# Fitting a nanobody to mouse glutathione S-transferase theta-1

A protein surface that mixes oily and charged groups sets a binder two tasks: covering the hydrophobic side chains, and offering partners to polar groups that would otherwise stay in water. This site, on the N-terminal domain of mouse glutathione S-transferase theta-1, posed both, with aromatic and aliphatic residues along a strand and a helix, and charged residues in the flanking loops.

The target sequence was: VLELYLDLLSQPCRAIYIFAKKNNIPFQMHTVELRKGEHLSDAFARVNPMKRVPAMMDGGFTLCESVAILLYLAHKYKVPD

The starting nanobody was: QVQLQESGGGLVQAGGSLRLSCAVSGISVRKFSMYWYRQAPGKQRELVAIIFKGGTIGYADSAKGRFTISRDNTKNTVYLQMDNLKPEDTAVYYCNAYRSLRDYWGQGTQVTVSS

The predicted pose of the binder on its target:
Amino acid sequence: VLELYLDLLSQPCRAIYIFAKKNNIPFQMHTVELRKGEHLSDAFARVNPMKRVPAMMDGGFTLCESVAILLYLAHKYKVPD
Amino acid sequence: QVQLQESGGGLVQAGGSLRLSCAVSGISVRKFSMYWYRQAPGKQRELVAIIFKGGTIGYADSAKGRFTISRDNTKNTVYLQMDNLKPEDTAVYYCNAYRSLRDYWGQGTQVTVSS
Repeated sequence: VLELYLDLLSQPCRAIYIFAKKNNIPFQMHTVELRKGEHLSDAFARVNPMKRVPAMMDGGFTLCESVAILLYLAHKYKVPD
Repeated sequence: QVQLQESGGGLVQAGGSLRLSCAVSGISVRKFSMYWYRQAPGKQRELVAIIFKGGTIGYADSAKGRFTISRDNTKNTVYLQMDNLKPEDTAVYYCNAYRSLRDYWGQGTQVTVSS
């Protein structure tokens, strides 16, 4: 299952959220509150060693970088430009 | 016309290394997101590695630390360096180029890892 680690106060995270919702891409949302430092936690470091959002896990495949995540989803779900 | 041709597969003993090449014509690899997939007999095709057009790289958990994807824009070629190979890595490996619904596939190269 696709898992998205996002803070919706961040513009790149909102772009991914809107993209996935608009294209009916199923995902499990994990909110990471940057203002509380949750991105710096040991638990989040296991998701993304770079300690940044947005981050994505899709089974055994992990990505960060908002543009990379969008390109990945567009390919997997055949989203037209 | 677009062509992707994989090479470099073969038989190797466990612990060994292989370097796969994907030679591309008809498109520029720097403008595409380039993927390596693999498919073992009786199993679903799985993603191994991506190098996105912007240079970001992603790996499957099964490949991290052992495989390295790279791109040579001058030779219009994508590589998959595979080290510390295991019998579980036995599969046909496919190169894929993707951009804006343009989806090109190679024919695959067989990798067989014996114990």

All structures and outcomes came from computing and comparing predicted complexes, and none was measured. Numbering ran sequentially along each chain, without an antibody scheme. A script made each variant from the current lead, initially the starting nanobody. Residues below belong to the binder unless labelled as the target's.

## 1. F52Y/L101Y

F52 in CDR2 lay against target L63, A68, L71 and Y72, while L101 in CDR3 touched target K78 and P80. With tyrosine at both positions, the variant was predicted to bind more weakly. It could not be placed reliably on the target, and neither replacement could be blamed individually.

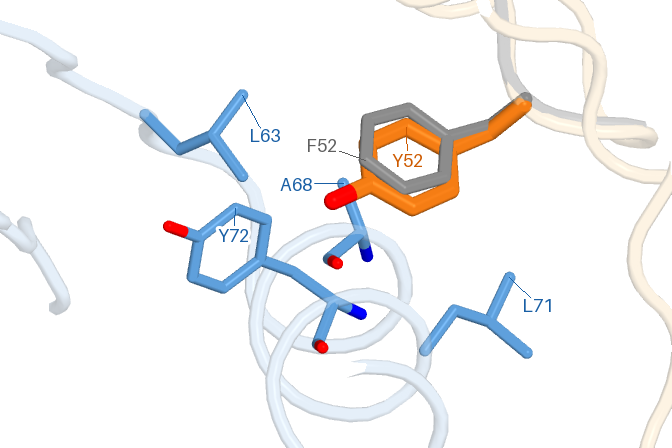
F52Y overlaid on the earlier pose, with the old side chain gray, the new one orange, and target L63, A68, L71 and Y72 blue. Throughout, dashed lines are the polar contacts of just the one model drawn; the text counts only contacts that most of the models share.

## 2. T56V

T56 in CDR2 rested on target E65 and A68. Exchanging its hydroxyl for a methyl left the modelled interface essentially unchanged, and threonine stayed. Valine touched the same residues, suggesting that the hydroxyl had contributed little.

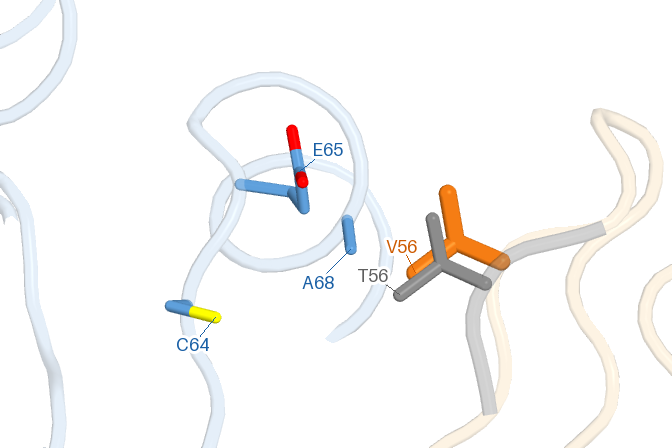
T56V beside target C64, E65 and A68.

## 3. T56L/D103E

This variant paired a replacement of T56, over target E65 and A68, with a lengthening of D103, the CDR3 residue salt-bridged to target K78. The modelled interface improved, and the variant became the current lead.

L56 kept the same neighbours, while E103 retained the salt bridge and added a hydrogen bond to target H75. Framework A60 also came into contact with target F61. Either the larger hydrophobic side chain or the longer acid might have helped; this variant did not separate them.

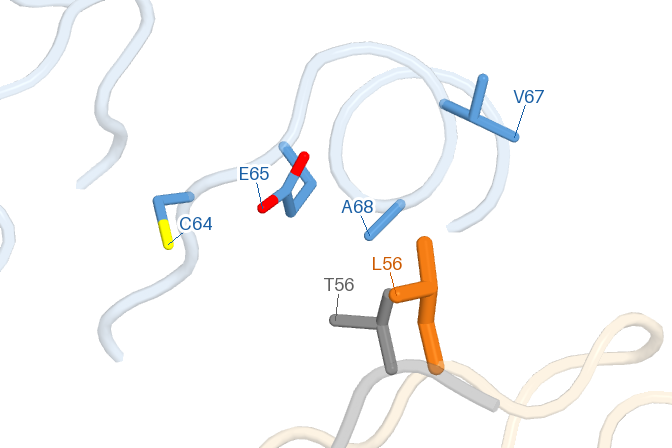
T56L with target C64, E65, V67 and A68.

## 4. F52Y

F52, seated among target L63, A68, L71 and Y72, now became tyrosine with no accompanying replacement. Predicted binding was much weaker, and no dependable binding geometry emerged. The only addition was a hydroxyl, which probably either lacked room or was buried without a hydrogen-bond partner.

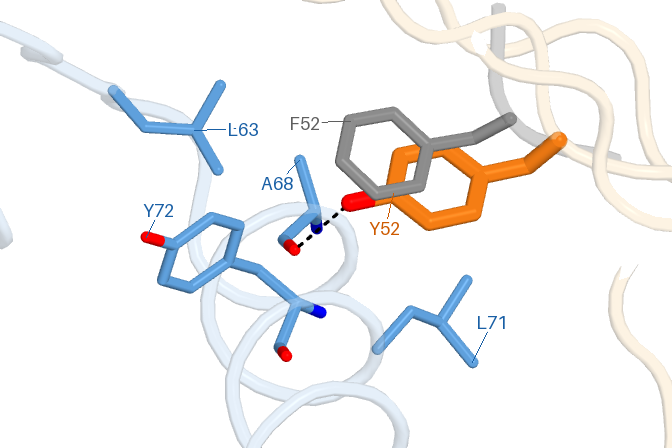
F52Y among target L63, A68, L71 and Y72.

## 5. L101S

L101 leaned on K78 and P80 in the target loop after the helix. With small, polar serine in its place, the modelled interface deteriorated sharply. The nanobody's position became uncertain, plausibly because it needed nonpolar contact with the proline ring and the lysine's carbon chain.

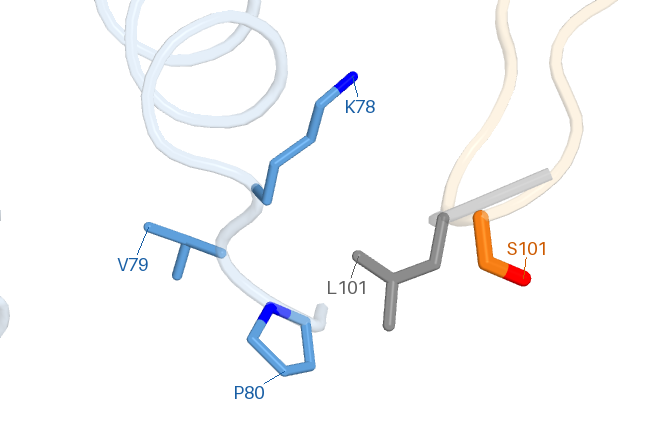
L101S next to target K78, V79 and P80.

## 6. F52L

Leucine replaced the F52 ring that contacted target L63, A68, L71 and Y72. The variant was predicted to bind far more weakly and gave no trustworthy complex. Hydrophobicity alone seemed insufficient, as a smaller, branched side chain probably could not cover the same surface as a flat ring.

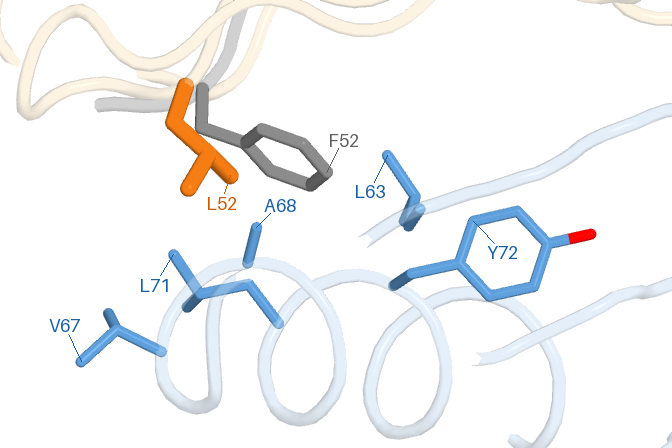
F52L superimposed on the earlier pose, with target L63, V67, A68, L71 and Y72.

## 7. Y35M/I50V

Y35 in CDR1 lay against target H75 and hydrogen-bonded to it, and I50 in CDR2 touched target F61 and Y72. The modelled interface deteriorated when both were replaced. The resulting arrangement was too uncertain to read contacts from. Methionine lacked the hydroxyl and valine was one carbon smaller, so either loss could have mattered.

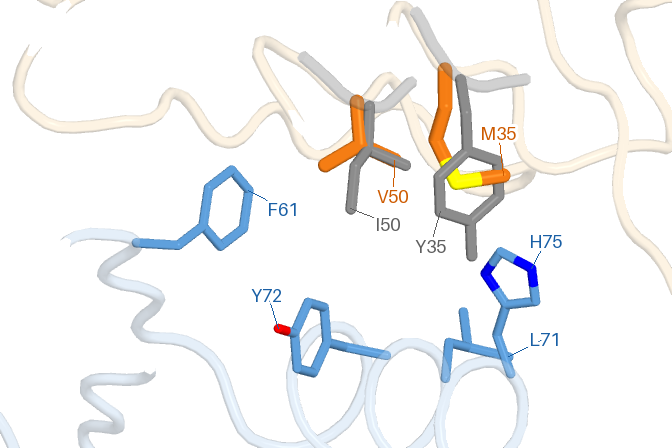
Y35M/I50V facing target F61, L71, Y72 and H75.

## 8. G54H

G54 in CDR2 had no side chain and made no persistent contact with the target. With histidine there, the nanobody was predicted to bind more tightly, and the replacement was carried forward. H54 reached target V67, probably extending the covered surface along the helix.

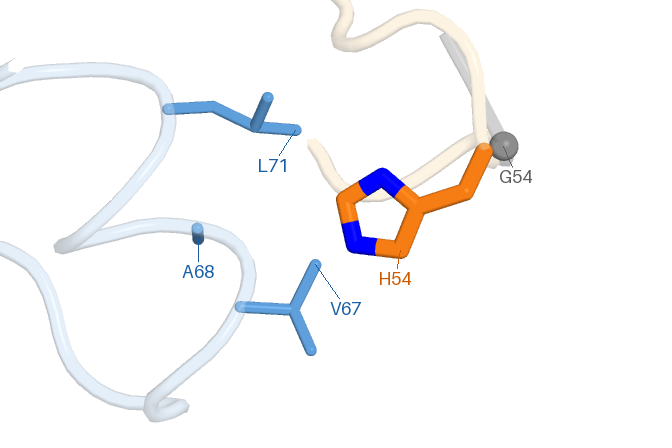
G54H near target V67, A68 and L71.

## 9. K53D/Y98F

K53 in CDR2 rested on target L71. In the current lead, Y98 in CDR3 touched target H75 and hydrogen-bonded to the backbone of target A74. Together, the two replacements made the modelled interface deteriorate greatly.

D53 only grazed target L71, and F98 lay against target A74 and H75 without the hydrogen bond, although H54 gained one to target E65. Reduced packing, the charge reversal or the missing hydroxyl could each have contributed.

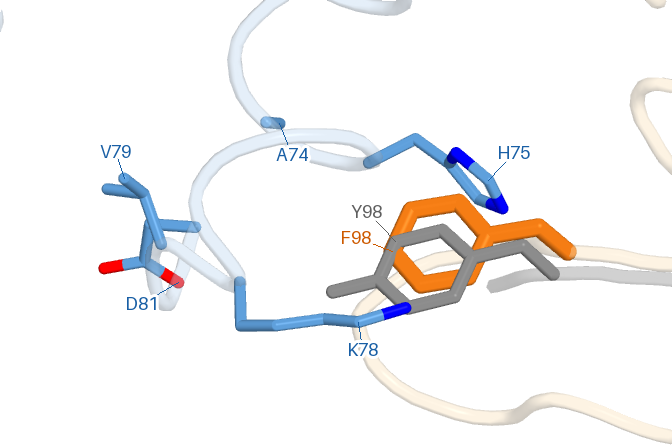
Y98F with target A74, H75, K78, V79 and D81.

## 10. E103D

E103, which bonded to target H75 and K78, was returned to aspartate. Predicted binding stayed about level, and the current lead kept glutamate. D103 held the salt bridge but lost the hydrogen bond, while H54 gained one to target E65. The longer acid therefore seemed dispensable, pointing to T56L as the likelier source of the gain in variant 3.

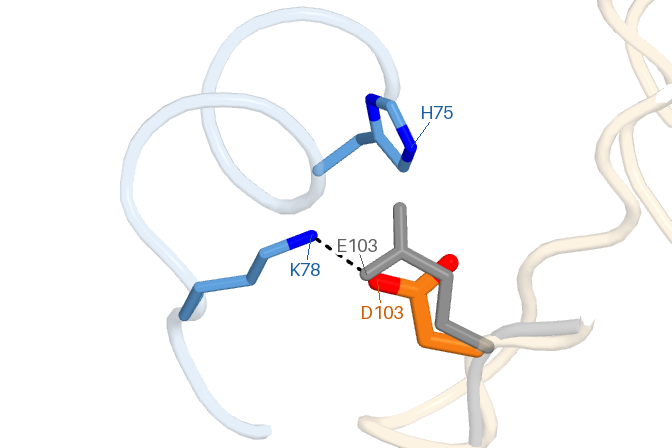
E103D beside target H75 and K78.

## 11. S33Y

S33 in CDR1 only brushed target L71. Tyrosine here gave much weaker predicted binding, with no well-defined placement on the target. The slight original contact evidently did not guarantee spare room, and the ring may have crowded the target or neighbouring binder loops.

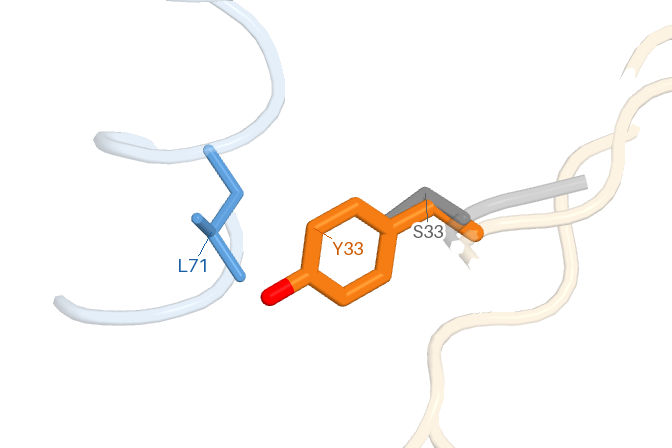
S33Y near target L71.

## 12. K53Y

K53, lying against target L71, was exchanged for tyrosine. The modelled interface improved, making this variant the current lead. Y53 touched the same leucine, perhaps offering a broader, less flexible surface. H54 also hydrogen-bonded to target E65, but that bond had appeared in variants 9 and 10 without a net gain, so the contacts did not settle the cause.

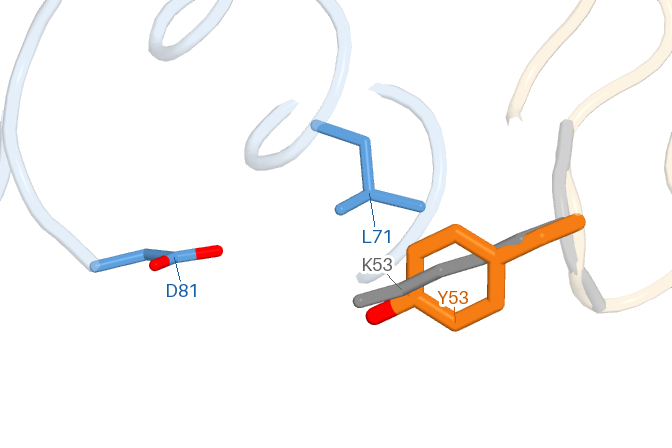
K53Y with target L71 and D81.

## 13. F52L/L101V

F52 contacted target L63, A68, L71 and Y72, and L101 now spanned target K78, V79 and P80. With both made smaller, the nanobody was predicted to bind far more weakly. No reliable complex was obtained. F52L alone had been similarly damaging, so the effect of valine remained unknown.

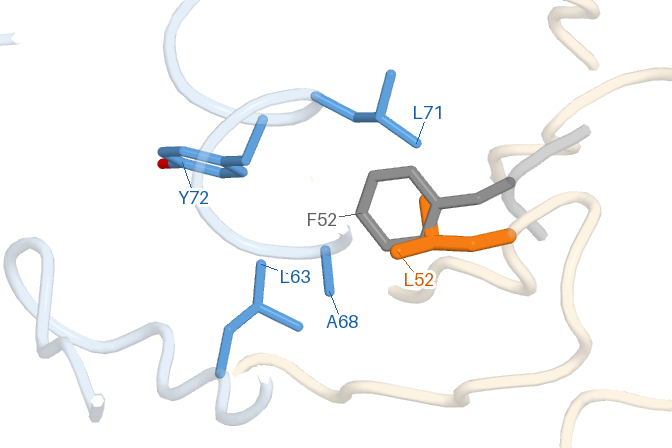
F52L against target L63, A68, L71 and Y72.

## 14. Y35A

Alanine removed both the ring and the hydroxyl through which Y35 engaged target H75. The modelled interface deteriorated. A35 made no lasting target contact, I50 lost target F61 and Y72, and A60 lost target F61. These wider losses suggested that Y35 helped hold the neighbouring binder surface in position.

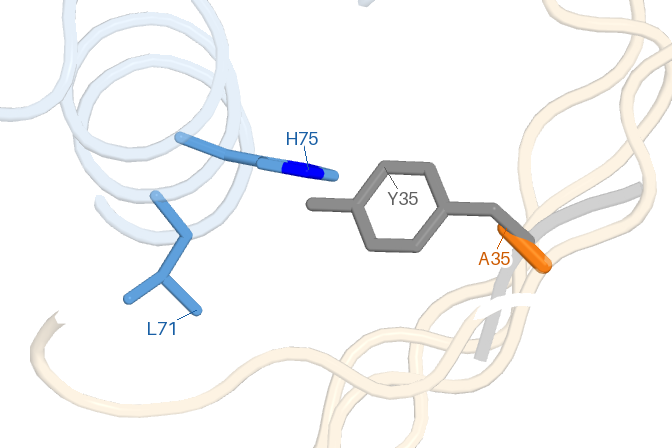
Y35A opposite target L71 and H75.

## 15. Y35W

The same tyrosine, hydrogen-bonded to target H75, became the larger tryptophan. This variant was predicted to bind more weakly. W35 touched target Y72 and H75 but formed no hydrogen bond, implying that extra aromatic surface did not substitute for a well-placed hydroxyl.

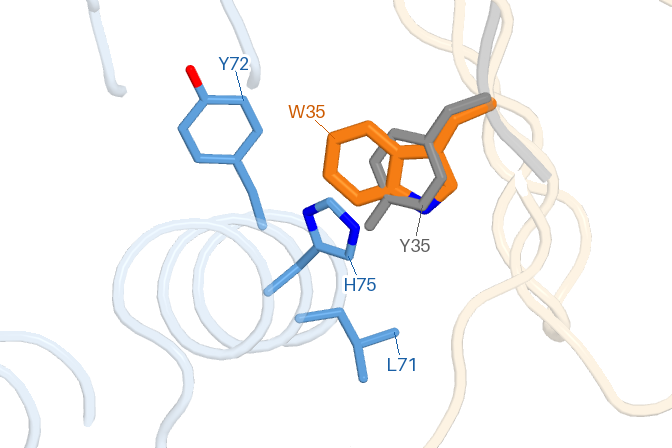
Y35W alongside target L71, Y72 and H75.

## 16. F52I

Isoleucine took the place of F52 amid target L63, A68, L71 and Y72. The modelled interface deteriorated severely, leaving the nanobody's orientation unresolved. As with leucine, a branched aliphatic group probably failed to reproduce the reach and shape of the phenyl ring.

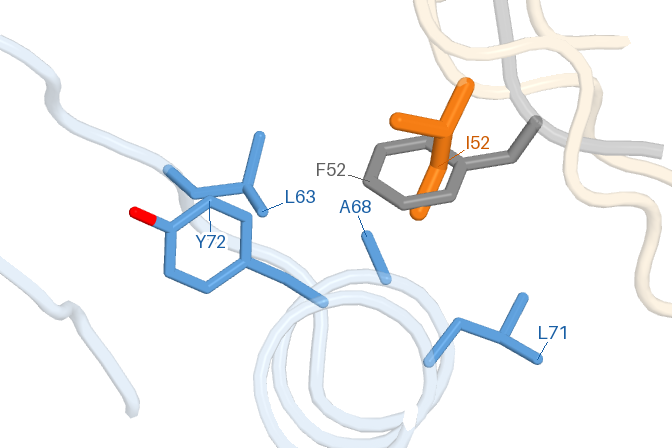
F52I amid target L63, A68, L71 and Y72.

## 17. Y53S/L56I

Y53 covered target L71, and L56 lay on target E65 and A68. Replacing both made little difference to predicted binding, and the current lead was retained.

I56 kept both contacts, whereas S53 scarcely reached target L71. This cautioned against attributing the gain from K53Y simply to ring packing. Removing the lysine's charge might have mattered more, or isoleucine might have offset a loss here.

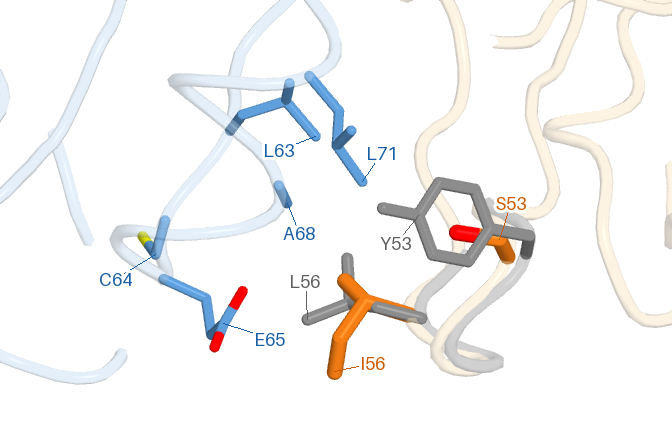
Y53S/L56I with target L63, C64, E65, A68 and L71.

## 18. L101M

L101, lying across target K78, V79 and P80, became methionine. The modelled interface held roughly steady, and leucine stayed. M101 touched target K78 and P80 but no longer V79. Set beside the serine result, this suggested that nonpolar bulk mattered more here than exact shape.

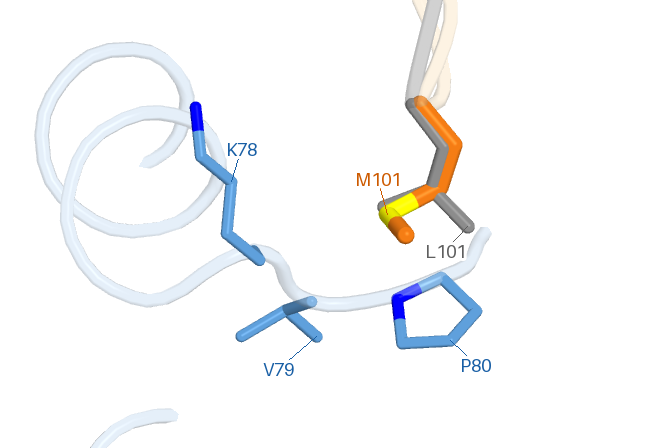
L101M beside target K78, V79 and P80.

## The final design

The best design overall was variant 12, which carried K53Y/G54H/T56L/D103E. It was predicted to bind far more tightly than the starting nanobody, although confidence in its modelled interface was only moderate.

Its sequence was: QVQLQESGGGLVQAGGSLRLSCAVSGISVRKFSMYWYRQAPGKQRELVAIIFYHGLIGYADSAKGRFTISRDNTKNTVYLQMDNLKPEDTAVYYCNAYRSLREYWGQGTQVTVSS

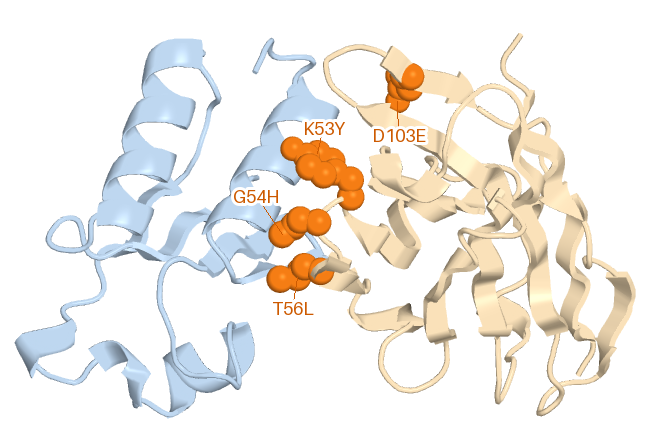
The whole final complex, with the target pale blue, the binder pale orange, and side chains that differ from the start as orange spheres.

## What this target wants from a binder

Above all, the predictions favored phenylalanine at binder position 52, against target L63, A68, L71 and Y72. They also favored tyrosine at 35, offering both a ring and a hydrogen bond to target H75, and a sizeable nonpolar residue at 101, leucine or methionine, over target K78 and P80.

Around these anchors, they favored histidine at 54 to reach target V67, and probably leucine or isoleucine at 56, over target E65 and A68. Tyrosine was preferred to lysine at 53, though the ring itself may not have been essential. Either acid at 103 supplied the salt bridge to target K78. The final model also had L47 and I50 on target F61 and Y72, Y98 on target H75, and hydrogen bonds from D61 to target G60 through their backbones and from S100 to target D81, but none of these was tested alone.

The predictions argued against adding a hydroxyl or substituting a branched aliphatic residue at 52, giving up tyrosine at 35, shrinking 101 to serine, placing a bulky ring at 33, or combining an acid at 53 with loss of the hydroxyl at 98. Overall, they favored preserving the aromatic core and adjusting the CDR2 residues beside it.